Biochemist: The target is a DUF2155 domain-containing protein from a Paracoccaceae bacterium.

Its sequence: MRRLAYIFLTGLLLPGIAFSQASLQGDGAILRSLDTITGRVMDLAMEVGQSTEFKHFEITLEECRFLPENPVKFSYAYVTITDQRDQSALYSAWMISHSPALSAFEHPRFDFWLIRCTTLVPETSNGMEEN

The starting nanobody: QVQLVESGGGLVQAGGSLRLSCAASGSISDYNVMGWYRQAPGKERELVAAIDDDGDTDYADSVKGRFTISRDNAKNTVYLQMNSLKPEDTAVYYCNFADEPKTGGIYTLGEYWGKGTPVTVSS

Here is the predicted structure of the unmutated complex.
């Protein structure tokens, strides 16, 4: 008979976890690329759950969360990057728009970083006309 | 491990045209960029045009609409068609090849330069 060790995780409920900065789910993101050889800068518009090919990379946007008061400064994207030449995993981390160096993609030619999360539904859909 | 041979430079009057060629040989990876840089006397070397293995191009603002870069991947050769030449286009033009081979899970950057081909545009 299998012994059931039921550990009651009457868990450390952490009351008072601040909800003052509730994040929202984005529908996509803008990533920026730099080619360090040519100096070319390109913005990559991506949708959550979709993969984009860029050079020999496959870049997947898994999730994008943002704070609505300043999405450019406070966006967080979970990004995976695969080398298409050998299918090796190169990157899997949260990119942070206000601190791009903290989880930078390390590559000798290309840099990628998060600019912001994007949404498909305009933020001004409360009955006021958007200009 | 990559050798570059440039040709096509010379003397031309303003408004004229030249076509530069650069052939790459040796250990050529599939993912690379070829391009042309130029250096005028007393100036720093600057990008003129670049083209990736997949055909994506990039141009300096000063040459857009006048210069066209192209490549033949079967020959590993890049071309620069220079039209409507101006005296300020006078420089030594250098072929550039860069790639990013991956060995044992580690990326390296290979970068190679030609000897240069002089272009003089007289007024």
């Amino acid at each position: 008979m299998r012994r059931l060790a039921y550990i009651f995780l009457t868990g450390l409920l952490l009351p008072g976890i601040a909800f003052s900065q509730a994040s929202l789910q984005g529908d996509g993101a803008i990533l920026r690329s730099l080619d360090t050889i040519t100096g070319r800068v390109m913005d990559l518009a991506m949708e959550v759950g979709q993969s984009t090919e860029f050079k020999h990379f496959e870049i997947t946007l898994e999730e994008c969360r943002f704070l609505p008061e300043n999405p450019v400064k406070f966006s967080y994207a979970y990004v995976t990057i695969t080398d298409q030449r050998d299918q090796s995993a190169l990157y899997s981390a949260w990119m942070i728009s206000h601190s791009p160096a903290l989880s930078a993609f390390e590559h000798p030619r290309f840099d990628f970083w998060l600019i912001r999360c994007t949404t498909l539904v305009p933020e001004t859909s409360n009955g006021m006309e958007e200009n | 491990q990559v050798q570059l041979v440039e040709s096509g430079g010379g003397l031309v009057q303003a408004g004229g045209s030249l076509r530069l060629s650069c052939a790459a040989s040796g250990s050529i990876s599939d993912y690379n960029v070829m391009g042309w840089y130029r250096q005028a006397p007393g100036k720093e070397r600057e990008l003129v045009a670049a083209i990736d293995d997949d055909g994506d191009t990039d141009y300096a603002d000063s040459v857009k609409g006048r210069f066209t870069i192209s490549r033949d991947n079967a020959k590993n050769t890049v071309y620069l068609q220079m039209n409507s030449l101006k005296p300020e286009d006078t420089a030594v033009y250098y072929c550039n090849f860069a790639d990013e081979p991956k060995t044992g899970g580690i990326y390296t950057l290979g970068e190679y330069w030609g000897k240069g081909t002089p272009v003089t545009v007289s007024s």

Structural biologist: Every structure and change in binding here comes from computation on predicted interfaces, not from measurement.

Biochemist: What does Thr103Ile do in the nanobody's CDR3?

Structural biologist: Thr103 has no lasting contact with the target, yet the variant ranks worse than the starting design, which stays the current lead. No reliable binding pose emerges, and the contacts don't explain why.

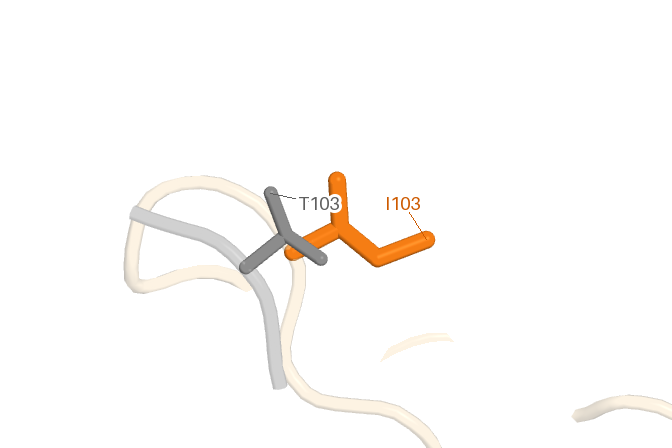
Thr103Ile, with the old side chain gray and the new one orange; target residues, blue in close-ups, are too distant to appear. Only one of the repeated predictions is pictured each time, with dashes for its possible hydrogen bonds; the description keeps to bonds found in a majority of the models.

Biochemist: And Glu100Pro, in the same loop?

Structural biologist: Glu100 hydrogen-bonds to target His56 and His107, lies against both plus Arg109 and Phe110, and has a backbone hydrogen bond with Arg85. The variant is predicted to bind worse, and its placement is uncertain. Proline probably sacrifices much of that contact while constraining the loop.

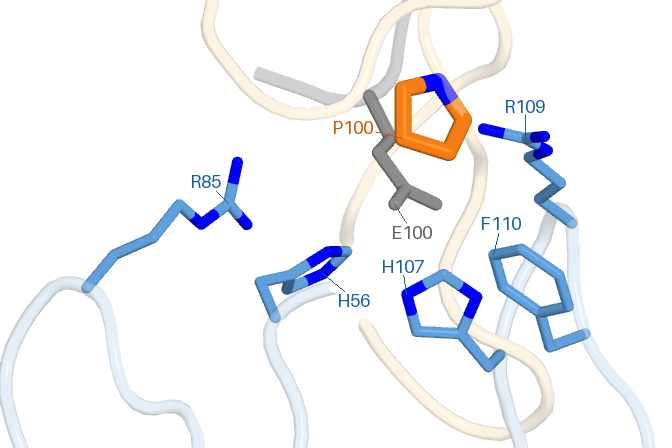
Glu100Pro overlaid on the earlier pose, with target His56, Arg85, His107, Arg109 and Phe110.

Biochemist: What about Asp56Glu in CDR2?

Structural biologist: The binder's Asp56 forms a salt bridge with target Lys55. This variant ranks about level with the current lead and is not kept. The longer glutamate holds that bridge and also packs and pairs with target Arg40, apparently without net benefit.

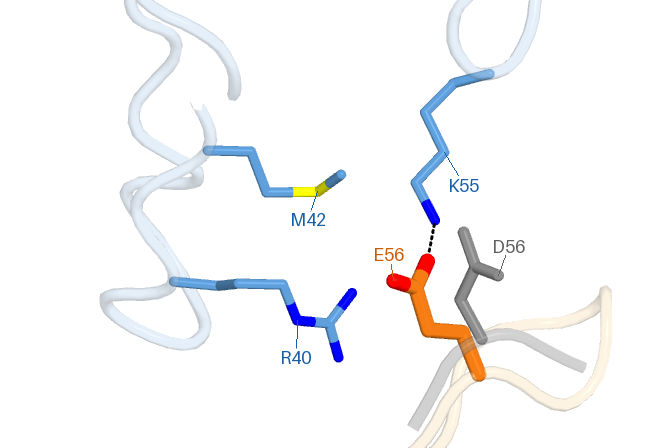
Asp56Glu beside target Arg40, Met42 and Lys55.

Biochemist: How does Tyr31Gln fare in CDR1?

Structural biologist: Tyr31 rests against target His56 and Arg85. Glutamine scores below it, with no trustworthy pose. An aromatic ring can lie against histidine and arginine, a fit that a flexible amide probably cannot reproduce.

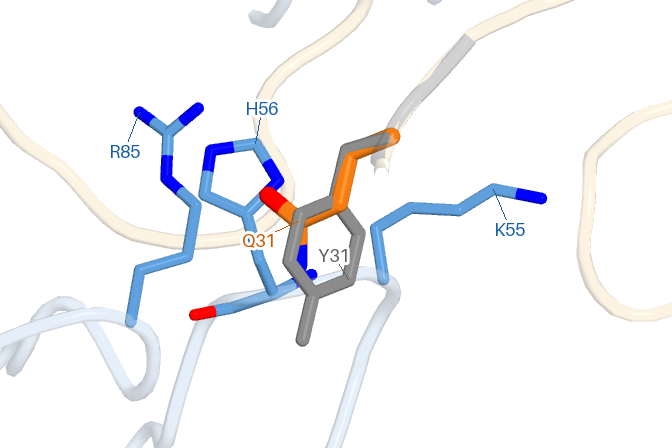
Tyr31Gln overlaid on the earlier pose, with target Lys55, His56 and Arg85.

Biochemist: What happens with Lys102Tyr in CDR3?

Structural biologist: Lys102 makes salt bridges to target Asp83 and Asp86 and a hydrogen bond to Ser88. The mutation is expected to reduce affinity. The new geometry is unclear, but losing a positive charge at this acidic patch is the likely cost.

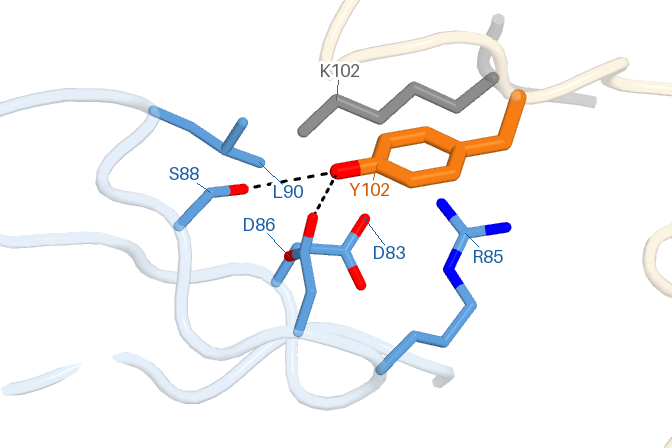
Lys102Tyr among target Asp83, Arg85, Asp86, Ser88 and Leu90.

Biochemist: And Asn32Trp in CDR1?

Structural biologist: Asn32 only grazes target Arg109. Predicted binding is essentially unchanged, so the current lead stands. Tryptophan also just brushes that arginine, suggesting its bulk goes unused. Elsewhere, binder Thr57 loses its backbone hydrogen bond with target Arg40.

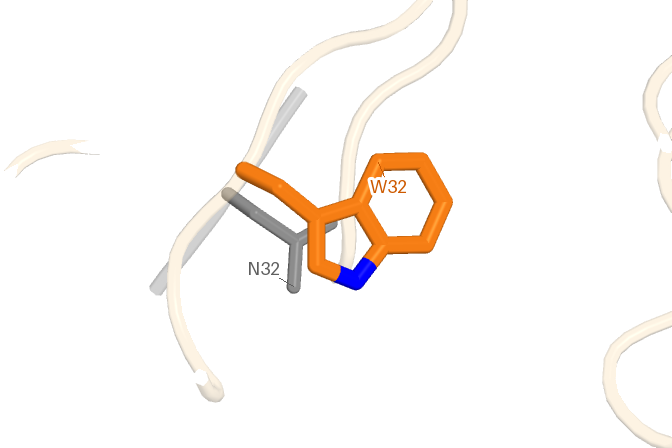
Asn32Trp, with no target residue near enough to draw.

Biochemist: Back in the binder's position 31, what does Tyr31His do?

Structural biologist: It replaces the ring lying against target His56 and Arg85, and the variant underperforms in silico. No dependable pose results. Histidine is aromatic, but perhaps too small or polar to stand in for tyrosine.

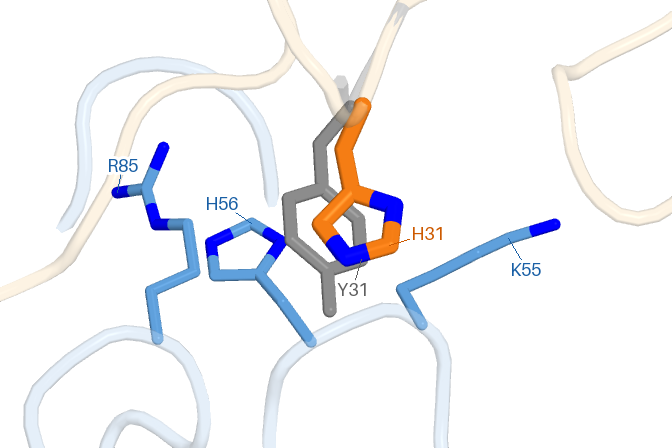
Tyr31His overlaid on the earlier pose, with target Lys55, His56 and Arg85.

Biochemist: What about Asp52Asn in CDR2?

Structural biologist: Asp52 bridges to target Lys55 and Arg109, though it also sits near the target's negatively charged Asp35. Asparagine ranks worse and leaves the complex poorly defined. The salt bridges probably matter more than relief from that repulsion.

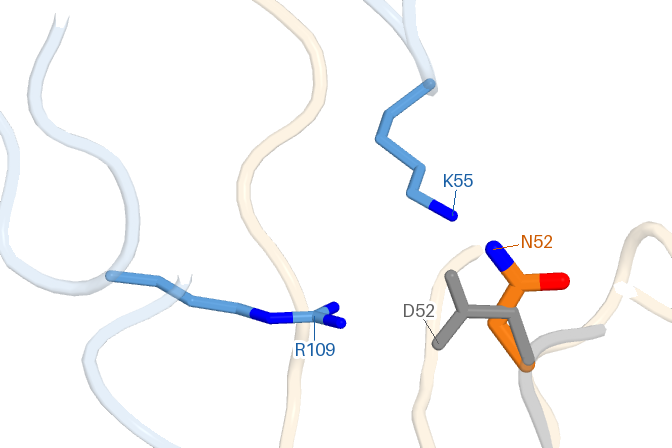
Asp52Asn overlaid on the earlier pose, with target Lys55 and Arg109.

Biochemist: And Thr57Asn, further along CDR2?

Structural biologist: Thr57 has that backbone hydrogen bond with target Arg40. The variant scores about the same and is set aside. The bond survives, plausibly because it depends little on the side chain. Other contacts reshuffle: binder Asp54 gains a salt bridge to target Lys55, for instance, while binder Tyr37 loses its hydrogen bond to the backbone of target Ile37.

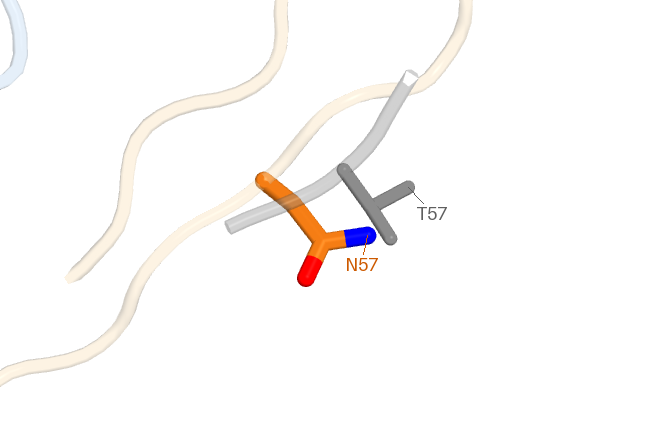
Thr57Asn, with no target residue close enough to show.

Biochemist: How does Tyr31Lys compare?

Structural biologist: Here the tyrosine against target His56 and Arg85 gives way to a charged chain. Binding is predicted to be worse, with no convincing pose. The arginine may repel lysine, but given glutamine and histidine, the simpler inference is that this spot favors tyrosine's broad ring.

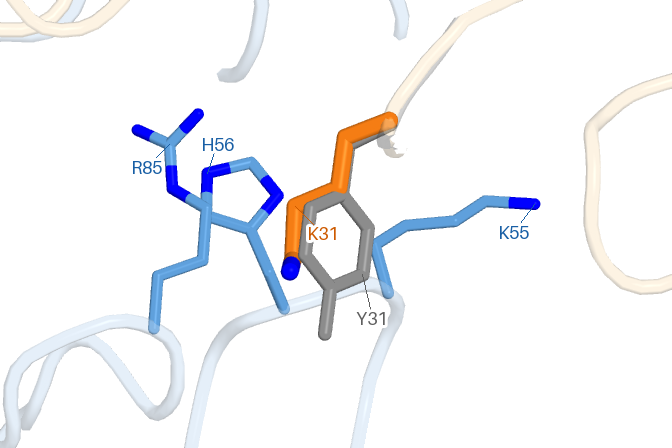
Tyr31Lys overlaid on the earlier pose, with target Lys55, His56 and Arg85.

Biochemist: What does Tyr107Lys do in CDR3?

Structural biologist: The binder's Tyr107 hydrogen-bonds to target Asp83 and nestles against target Leu90, His107 and Pro108. Lysine scores below the current lead, and its contacts can't be assigned. It could in principle pair with the aspartate, but probably cannot replace the ring's packing.

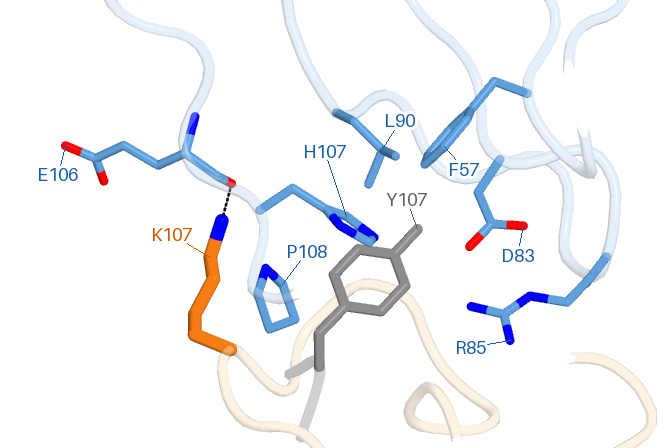
Tyr107Lys with target residues including Asp83, Leu90, His107 and Pro108.

Biochemist: And Ala98His, near the start of CDR3?

Structural biologist: Ala98 touches target Ile37. The mutation is expected to reduce affinity, and the nanobody has no well-supported placement. A larger, more polar side chain may crowd this small hydrophobic contact.

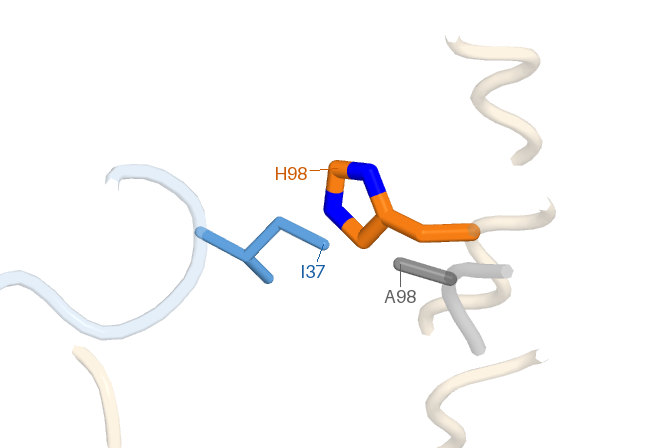
Ala98His next to target Ile37.

Biochemist: What about Tyr107His?

Structural biologist: This again changes the tyrosine contacting target Asp83, Leu90, His107 and Pro108. The variant ranks worse, without a credible pose. Together with lysine, it suggests that the site prefers a large ring, a far-reaching hydroxyl, or both.

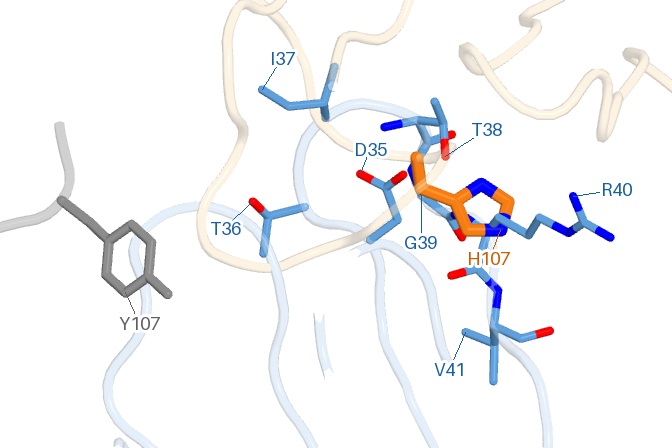
Tyr107His overlaid on the earlier pose, with the target stretch from Asp35 to Val41.

Biochemist: How does Glu100Tyr fare?

Structural biologist: It replaces the glutamate contacting target His56, Arg85, His107, Arg109 and Phe110. The variant is predicted to bind far better and becomes the current lead. Tyr100 lies against target Ile37, His107, Pro108 and Arg109, and hydrogen-bonds to that arginine. A broad ring likely covers this partly nonpolar surface better than glutamate or proline.

Changes elsewhere may contribute. Target Arg85 gains a backbone hydrogen bond with binder Asp30 and a salt bridge with binder Asp53, and binder Tyr31 hydrogen-bonds to target Asp83. Meanwhile, binder Thr57 and Leu109 let go of target Arg40 and Ile37, respectively.

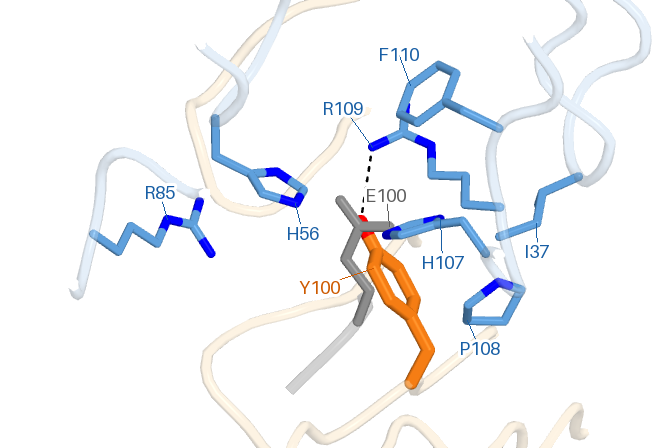
Glu100Tyr with target residues including Ile37, His107, Pro108 and Arg109.

Biochemist: With Tyr100 in place, what does Leu109Gln do in CDR3?

Structural biologist: The binder's Leu109 now only skims target Pro108. The ranking hardly moves, so leucine stays. Glutamine makes the same glancing contact and, despite some shifts nearby, the position seems peripheral.

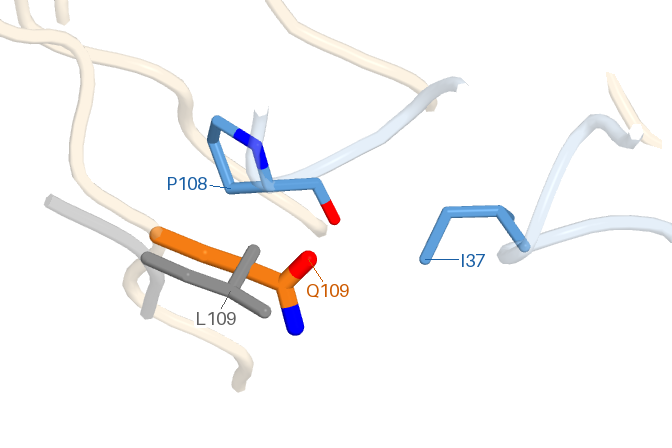
Leu109Gln near target Ile37 and Pro108.

Biochemist: And Lys102Thr?

Structural biologist: Lys102 still engages target Asp83, Asp86 and Ser88. This variant scores far below the current lead and yields no reliable complex. Neither small threonine nor bulky tyrosine substitutes, which points to lysine's charge and reach.

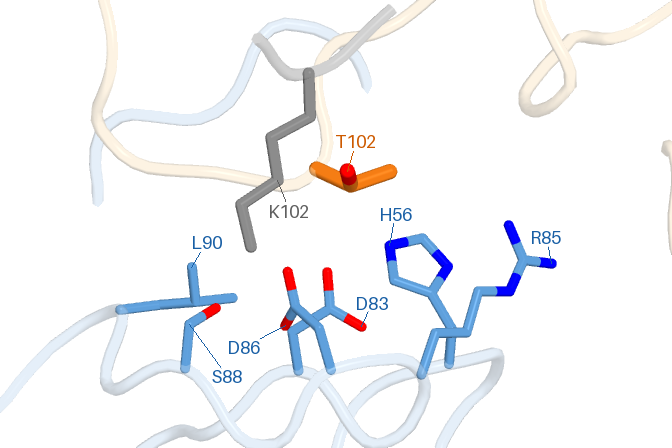
Lys102Thr overlaid on the earlier pose, with target residues including Asp83, Asp86 and Ser88.

Biochemist: What happens with Asp58Trp in CDR2?

Structural biologist: In the current lead, Asp58 lies against target Arg40 and forms a salt bridge with it. The variant outperforms that design in silico and is carried forward. Trp58 settles against target Thr38, and the surface it buries may outweigh the lost bridge.

Binder Tyr31 and Tyr107 also gain packing against target His107 and Asp83, respectively. Among the losses are the hydrogen bonds from binder Tyr31 to target Asp83 and from binder Tyr37 to target Ile37, so the source of the gain is uncertain.

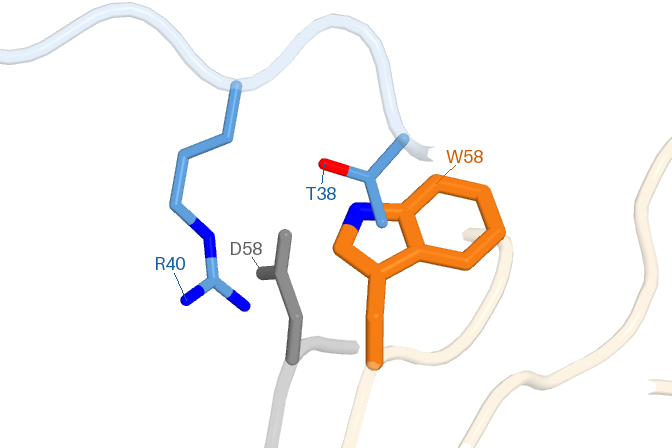
Asp58Trp beside target Thr38 and Arg40.

Biochemist: Which design is best overall?

Structural biologist: The one carrying Glu100Tyr and Asp58Trp. It ranks far better than the start, with moderate confidence in its predicted interface.

Its sequence: QVQLVESGGGLVQAGGSLRLSCAASGSISDYNVMGWYRQAPGKERELVAAIDDDGDTWYADSVKGRFTISRDNAKNTVYLQMNSLKPEDTAVYYCNFADYPKTGGIYTLGEYWGKGTPVTVSS

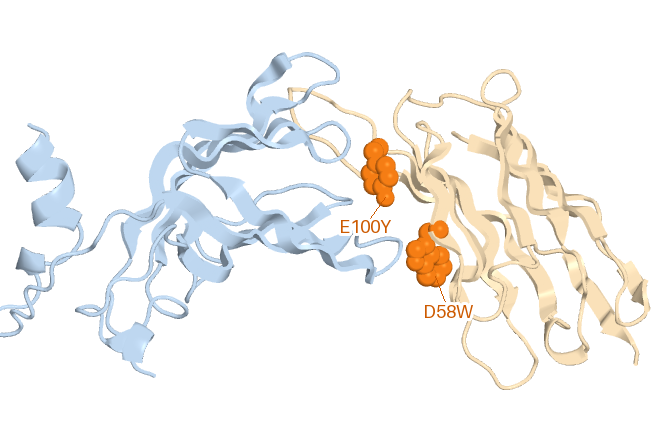
The final complex, with the target pale blue, the binder pale orange, and the Glu100Tyr and Asp58Trp side chains as orange spheres.

Biochemist: So what does this target want from a binder?

Structural biologist: The predictions favor large aromatic side chains alongside matched charges. Binder Tyr100 covers target Pro108 and Arg109, and binder Trp58 meets target Thr38. Binder Tyr31 sits against target His56, Arg85 and His107, while binder Tyr107 packs around target His107 and Pro108 and hydrogen-bonds to Asp83. The favored charges are binder Lys102 facing target Asp83 and Asp86, and binder Asp52 facing target Lys55 and Arg109.

The substitutions tried at binder positions 32, 56, 57 and 109 make little predicted difference. The predictions argue against neutralizing the binder's Asp52 or Lys102, trading its Tyr31 or Tyr107 for smaller polar or charged residues, and introducing histidine at 98, proline at 100 or isoleucine at 103.